Researcher: The target is a glyoxalase-like domain-containing protein from Actinomycetes, possibly just one domain of it: MGLRVDLTLDTRDAVTLAAFWKLALGYEDEPPPAPFTTRDEWVASFGEDPDDAGGGGAWLRDPAGAGPRLVLLDVPEPKVAKNRLHLDIRVAAGPDPWQGITAKADELVAAGGSVQQVYPGHHIVMTDPEGNEFCVGN

The starting design is a 77-residue minibinder: RRIYFLSEETERILALALKRSRGRPNPEAARVVAEVFRENGAEVSEIDGSEYYVLIDNQLLRLRMKDGKLYFKRVRR

Structure prediction before any mutation:
């Protein structure tokens, strides 16, 4: 009898942000339910109310099945303040844990993230392409 | 805006409802959708012959069949 936790992150551009978070978490796109082969096909099978005209979304899952589902949902509101919930990406400890942390941060910068603060030997505070705060540590 | 907070189980039930209602005229299609949800543990309340409230996974959905398409959205609780 365990609770299930899914995460939802509001965004102005779920497609762009999904690419970042798939790389950041090692997540993949969640498949649609059978018999649909793509999420676009699944979504298109439903009617759309013009008064509820919405953006898209992305459904990301951990291929290992261990982490929570991450849903990215297009919303009209921009980010205007610091997020009150952070994700902490914990890189696997290797023979040089700090090098693992910096390597991950460099990868994420190349993908459109930004470094906000470095705590040498411990962790790095970052933002995703939309300014959502998160950390990389071990 | 579409409802994107559905569990995998709720999405499976929706897919089953689409399959079983395919090709049926409304209001029979709507009744089939309602019955699929009821059979899978949802509380279902009819609004009219083509529209229902469905409570499943602690989410209230409004379902409507129109022009051969299923519309749904989460109703804020």
């Amino acid at each position: 009898m365990g609770l299930r936790v899914d995460l939802t992150l509001d965004t102005r551009d779920a497609v762009t942000l999904a690419a970042f978070w798939k790389l950041a978490l090692g997540y993949e796109d969640e498949p649609p339910p059978a018999p649909f082969t793509t999420r676009d096909e699944w979504v298109a099978s439903f009617g759309e109310d013009p008064d509820d005209a919405g953006g898209g979304g992305a459904w990301l899952r951990d291929p290992a099945g261990a982490g929570p589902r991450l849903v990215l949902l297009d919303v009209p509101e921009p980010k205007v303040a610091k997020n009150r919930l952070h994700l902490d990406i914990r890189v696997a400890a290797g023979p040089d844990p700090w090098q693992g942390i910096t390597a991950k941060a460099d990868e994420l910068v190349a993908a459109g993230g930004s470094v906000q603060q470095v705590y040498p030997g411990h962790h790095i505070v970052m933002t995703d392409p939309e300014g959502n705060e998160f950390c990389v540590g071990n | 805006r579409r409802i994107y907070f559905l569990s995998e189980e709720t999405e499976r039930i929706l897919a089953l409802a689409l399959k079983r209602s395919r090709g049926r005229p409304n209001p029979e299609a709507a009744r089939v959708v309602a019955e699929v949800f009821r059979e899978n543990g949802a509380e279902v309340s009819e609004i009219d012959g083509s529209e229902y409230y469905v409570l499943i996974d602690n989410q209230l959905l409004r379902l409507r069949m129109k022009d051969g398409k299923l519309y749904f959205k989460r109703v804020r609780r």

What is the site like?

Modeller: It includes the target's loop from E30 to F36, a short helix from W42 to S45, a glycine-rich loop beginning at F46, and strands bearing W59 and L73, with R69 nearby. The starting design has no reliable pose. All structures and binding effects here are computational predictions, not experimental measurements.

Researcher: What does L70I do, in the binder's fourth strand?

Modeller: It is predicted to be deleterious. Neither version docks convincingly, so contacts cannot explain why.

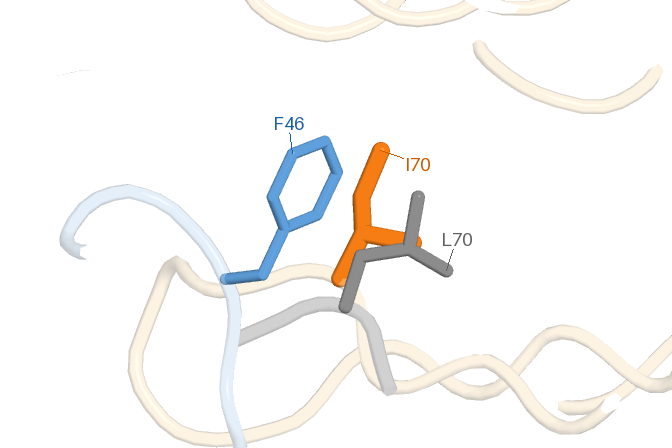
L70I near target F46, with the old side chain gray, the new one orange and target residues blue. These views use one predicted model apiece and draw its polar contacts as dashes; some don't hold up in repeat predictions, and the text doesn't count them.

Researcher: And K69R with L70P in that strand?

Modeller: The pair scores below the starting design, again without a dependable pose. Proline lacks a backbone NH and often disrupts strands, but the edits cannot be separated.

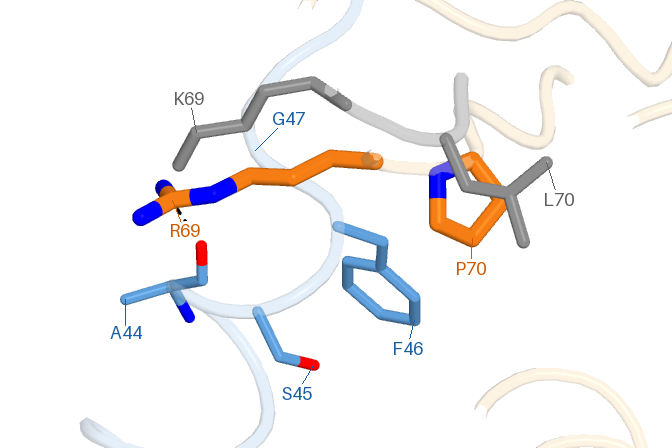
K69R and L70P with target A44, S45, F46 and G47.

Researcher: What about E8R, in the first helix?

Modeller: It is predicted to improve binding, and becomes the best design so far. A clear pose appears, with binder R8 against target E30 and R69, forming a salt bridge to E30. Reversing the charge probably turns repulsion from E30 into attraction.

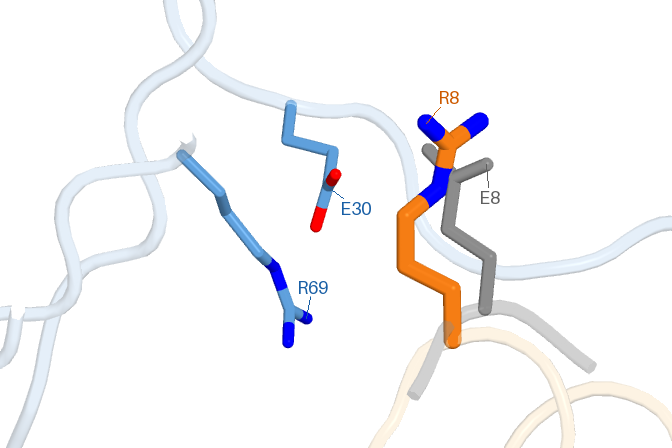
E8R with target E30 and R69.

Researcher: With R8 in place, what does R1S do?

Modeller: It is predicted to be neutral and is not kept. Neither residue holds a steady target contact from the start of the binder's N-terminal loop. Binder R8 also comes near the like-charged target R39.

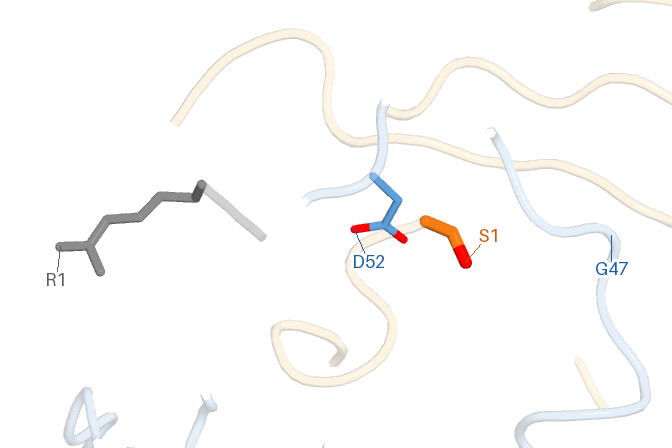
R1S with target G47 and D52, the old binder laid onto the new pose.

Researcher: How does L70I fare on this background?

Modeller: It is expected to give a weaker binder. Binder L70 rests on target F46 and makes a backbone hydrogen bond with G47; with isoleucine the pose becomes uncertain. Both can make that bond, so side-chain shape may matter in this setting.

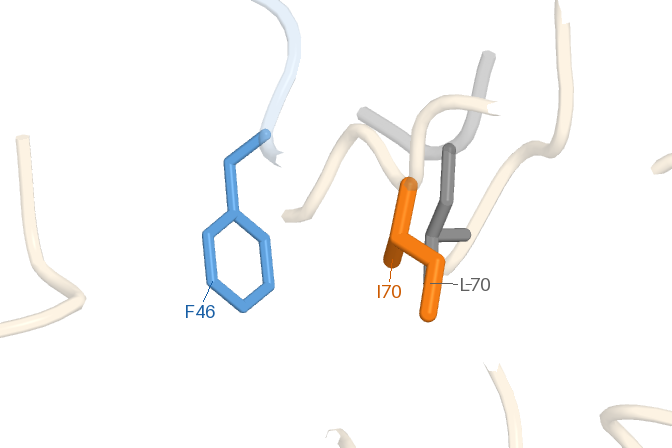
L70I beside target F46.

Researcher: And L6F, in the N-terminal loop?

Modeller: It is predicted to be very harmful. Binder L6 hydrogen-bonds through its backbone to target R69, while the phenylalanine version has no clear pose. The ring may be too bulky for the loop to lie in place.

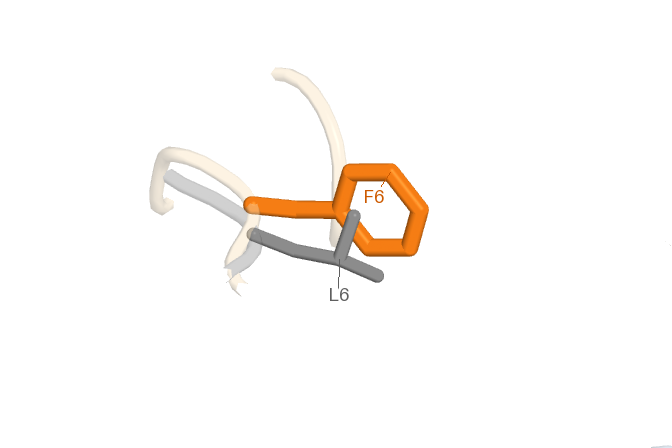
L6F, with no target residue close enough to be drawn.

Researcher: What happens with Y4F and F72D together?

Modeller: They are predicted to impair binding. Binder Y4 lies against target G56, W59 and L73, and binder F72, in the fourth strand, against F46. The edits remove a hydroxyl and replace a hydrophobic ring with a charge. Either could account for the loss of a reliable pose.

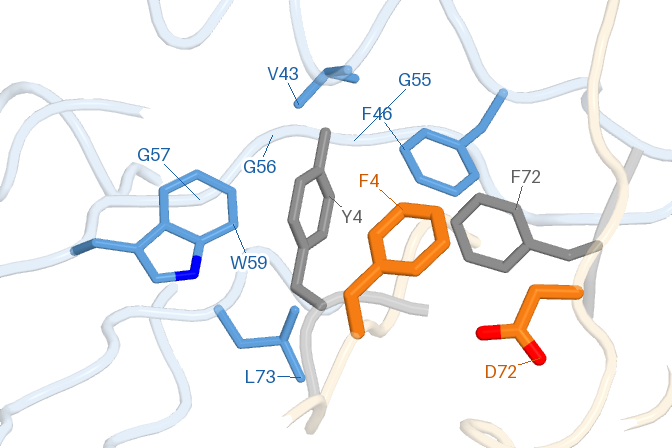
Y4F and F72D with target V43, F46, G56, W59 and L73.

Researcher: And Y4V alone?

Modeller: It scores far below the best design so far, and docking becomes uncertain. Valine is probably too small to span target G56, W59 and L73 as tyrosine does.

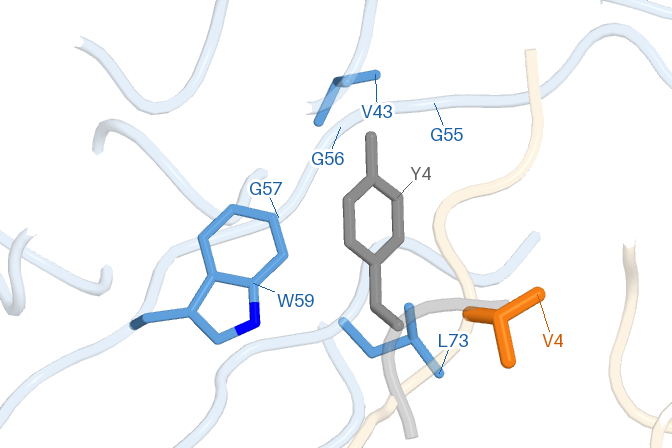
Y4V with target G56, G57, W59 and L73.

Researcher: What does Y71R do, in the fourth strand?

Modeller: It is predicted to be strongly deleterious. Binder Y71 lies on target G47, and with arginine no convincing pose remains. A flat ring plausibly covers exposed glycine backbone better than a flexible, charged chain.

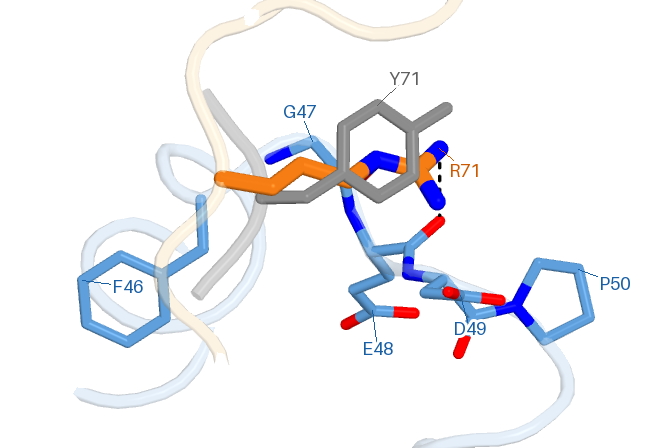
Y71R with target F46, G47, E48 and D49.

Researcher: How about R1I, R8T, E11Y and K73L?

Modeller: This design is expected to be a much weaker binder, and has no settled pose. It gives up R8's salt bridge to target E30. It also replaces E11 in the first helix, which pairs with target R39 and R69 and touches P33 and W42. Binder R1 and K73 have little contact to lose, so I suspect the helix edits, though none is isolated.

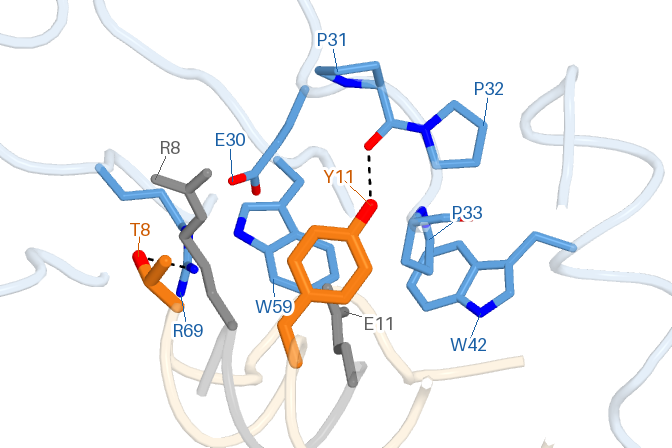
E11Y and R8T with target E30, P33, W42 and R69.

Researcher: What about K19V with F72L?

Modeller: Together they are predicted to be highly beneficial, and both carry forward. In the first helix, binder K19 has no lasting contact, whereas V19 meets target P35. Binder L72 keeps the contact with F46. Binder A15 now reaches target F36, and R8 hydrogen-bonds to the P31 backbone, despite nearing R39. The helix seems to sit more snugly along this proline-rich loop, but neither edit can take sole credit.

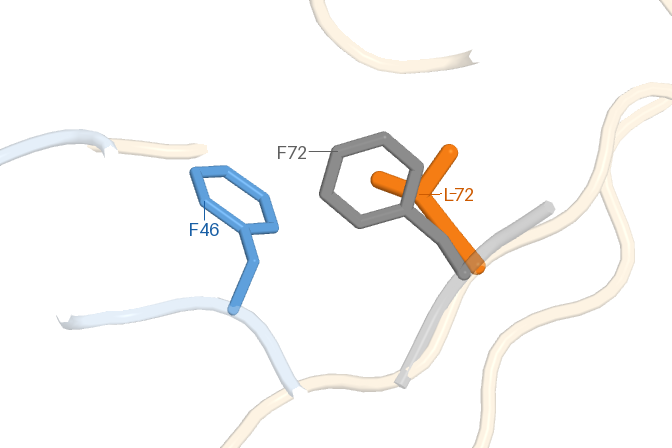
F72L beside target F46.

Researcher: From there, what do R1S and E11Q do?

Modeller: They are predicted to be harmless but no help, so they are not kept. Binder Q11 trades glutamate's salt bridges to target R39 and R69 for a hydrogen bond to W42 and packing on W42 and W59, and escapes the like charge of E30. Where R1 only grazes the target, S1 forms a backbone hydrogen bond with G55. Binder Y4 shifts from L73 toward A58. Gains and losses apparently cancel.

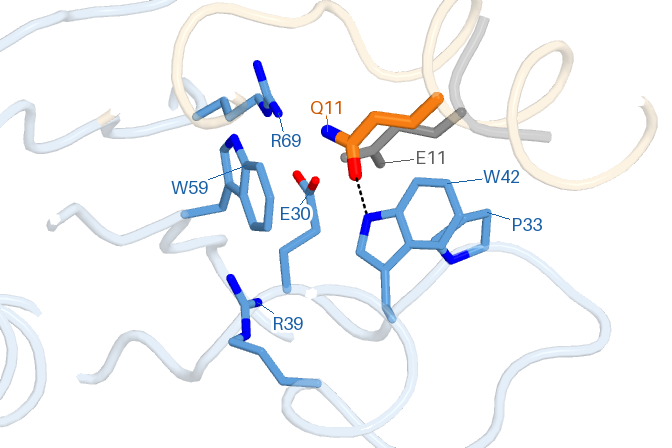
E11Q with target E30, R39, W42, W59 and R69.

Researcher: And I3V with F5Y, in the N-terminal loop?

Modeller: That design scores below the best design so far. Binder position 3 moves from target V43 and F46 to G56, W59 and L73, while position 5 leaves L73 for V71 and a hydrogen bond to D6. Binder Y4 loses its hold on G57 and W59. The loop seems to slip, at a cost that a new salt bridge from binder K73 to target D49 does not repay.

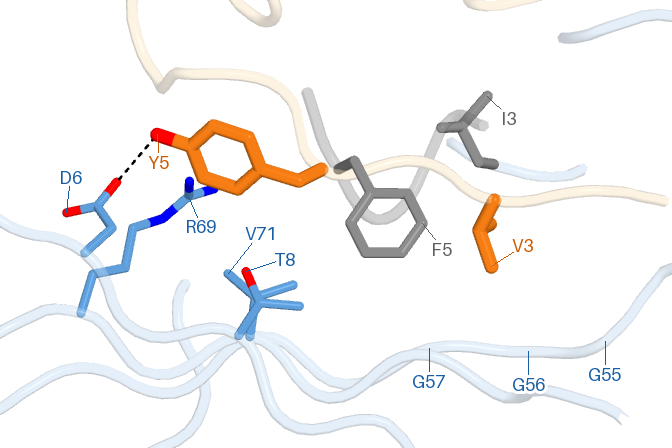
I3V and F5Y with target D6, G56, G57 and V71, the old binder laid onto the new pose.

Researcher: What of R1E with Y4V?

Modeller: The pair is predicted to impair binding severely, with no trustworthy pose. Binder Y4 covers target G56, G57, W59, V71 and L73 and hydrogen-bonds to the G57 backbone. Its loss may be explanation enough, given Y4V's earlier result, though E1 also brings negative charge toward an acidic region.

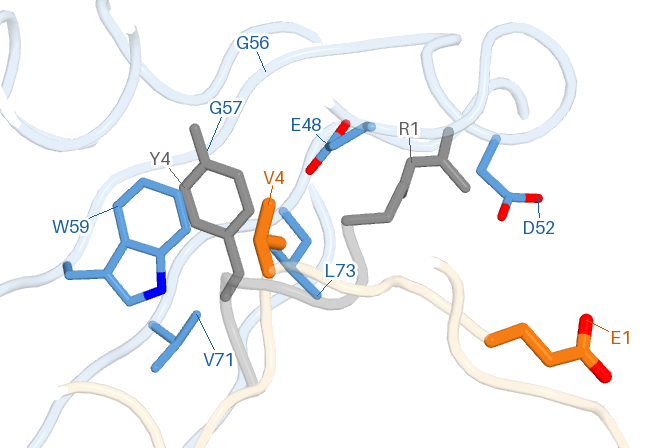
Y4V and R1E with target E48, D52, G57, W59 and L73.

Researcher: How do Y4F, L6I, R8E and E11K fare?

Modeller: They score far below the best design so far and leave the pose unresolved. Binder E8 would face the negative target E30, and K11 the positive R39 and R69, turning salt bridges into likely repulsions. F4 also lacks tyrosine's hydroxyl, and I6 reshapes the loop beside target R69. Their shares are unknown.

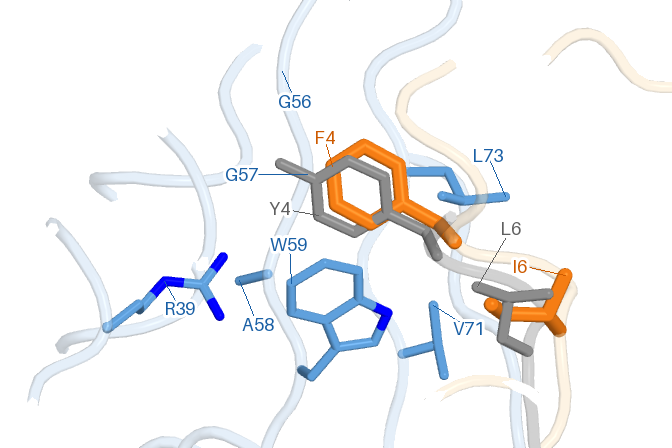
Y4F and L6I with target R39, G57, W59 and L73.

Researcher: What about R1S, R2N, E11Q and L70I?

Modeller: This combination is predicted to be helpful, and becomes the best design so far. Binder N2 swaps arginine's salt bridge with target D52 for hydrogen bonds to the G55 and G56 backbone, while S1 bonds backbone to backbone with D52. Q11 again engages W42 and W59. Binder I70 keeps leucine's contact with F46 and backbone bonds to S45 and G47. Binder L6 gains F46, and Y4 exchanges its G57 hydrogen bond for one to W59.

Researcher: How does that square with the earlier designs?

Modeller: R1S with E11Q is predicted neutral, which points to R2N, L70I or their interplay with the rest. L70I alone scores below both earlier backgrounds, so its effect may depend on context.

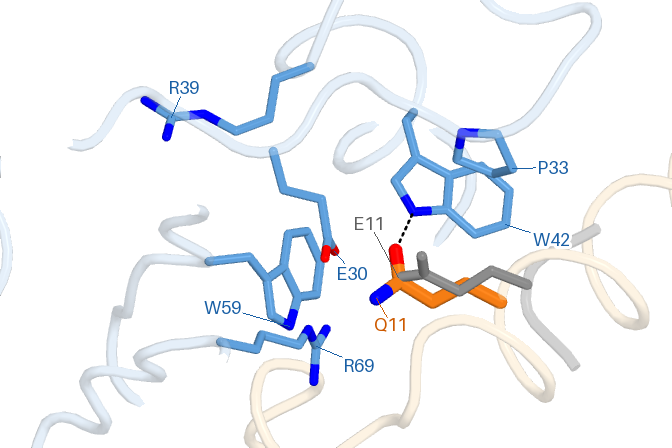
E11Q amid target E30, P33, R39, W42, W59 and R69.

Researcher: What does Q11I do to that design?

Modeller: It is expected to make a far weaker binder. Isoleucine still touches target W42 and W59, and adds P33, but cannot hydrogen-bond to W42. Binder I3 loses target V43, L6 loses F46, and S1 switches from D52 to G47. Since glutamate and glutamine both make polar contacts here, I infer that packing alone is insufficient.

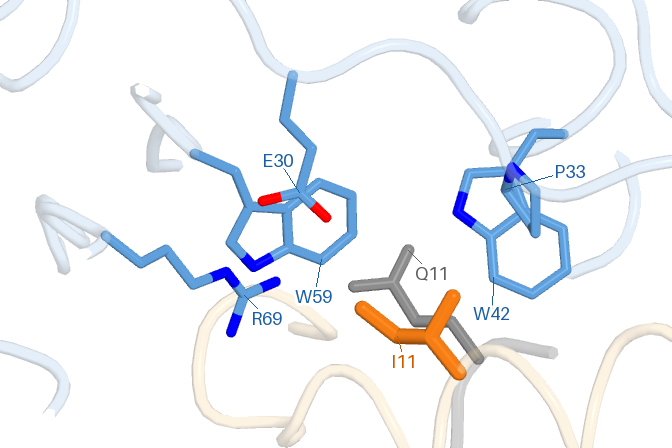
Q11I with target E30, P33, W42, W59 and R69.

Researcher: And L18V with A42G?

Modeller: They are predicted to be deleterious. In the first helix, binder L18 reaches target W42, while the shorter valine meets F36 and S45 instead. Binder K69 also loses S45. Binder position 42, in a loop, has no steady contact either way, so L18V is the likelier cause, though glycine could loosen the fold.

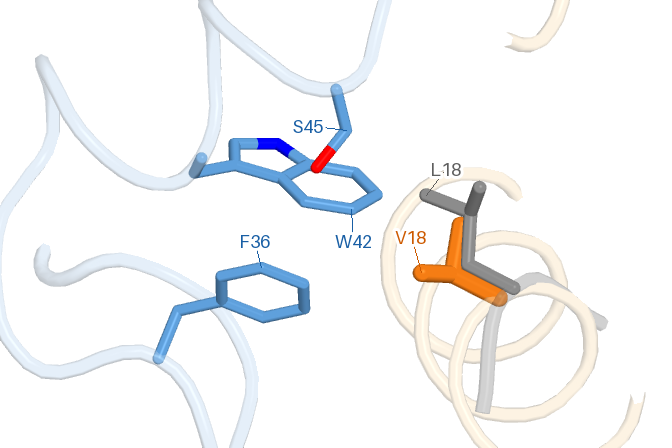
L18V with target F36, W42 and S45.

Researcher: What about R12E with A42G?

Modeller: The predicted effect is neutral, and neither edit is kept. Binder position 12, in the first helix, only brushes target P33 with either charge, and position 42 still makes no lasting contact. A new salt bridge from binder E9 to target R4 brings no evident gain.

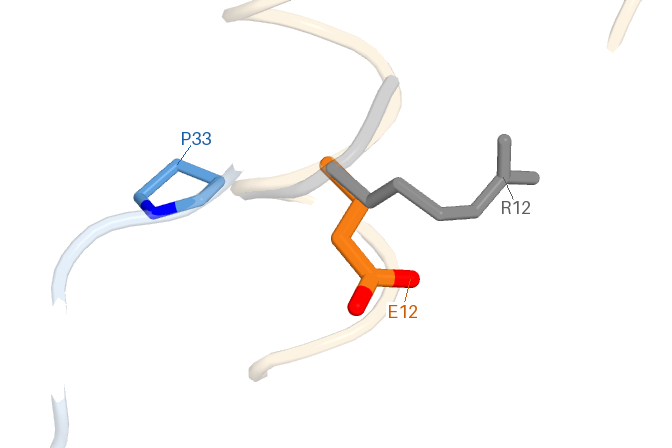
R12E beside target P33.

Researcher: Which design comes out best overall?

Modeller: The one carrying R1S, R2N, E8R, E11Q, K19V, L70I and F72L. It has a confident modelled interface and scores far above the start: SNIYFLSRETQRILALALVRSRGRPNPEAARVVAEVFRENGAEVSEIDGSEYYVLIDNQLLRLRMKDGKIYLKRVRR

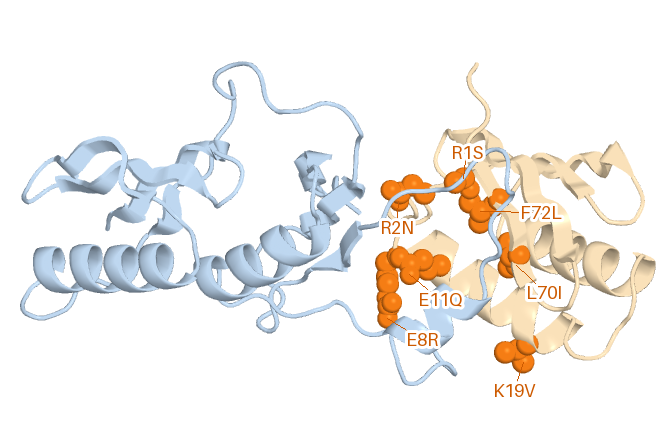
The final complex, with the target pale blue, the binder pale orange and side chains that differ from the start as orange spheres.

Researcher: So what does this target want from a binder?

Modeller: The predictions favor hydrophobic cover for target W42, F46 and W59, with well-placed polar contacts around it. In the binder's first helix, that means arginine at 8 facing target E30, a hydrogen-bonding side chain such as glutamine at 11, and nonpolar L14, A15, L18 and V19 along target W42 and the loop from P33 to F36.

In the N-terminal loop, they favor tyrosine at 4 across target G56 to W59, flanked by I3 and L6 on F46. Small polar residues at 1 and 2 can bond to target backbone, though their benefit appears only in combination. The fourth strand pairs backbone with target S45 and G47, placing aliphatic residues at 70 and 72 on F46 and tyrosine at 71 over G47. Binder R64 adds a salt bridge to target D49.

The predictions argue against shrinking binder Y4, enlarging L6 to phenylalanine, an acid at 8, isoleucine at 11 and arginine at 71, and less directly against shortening I3 or L18.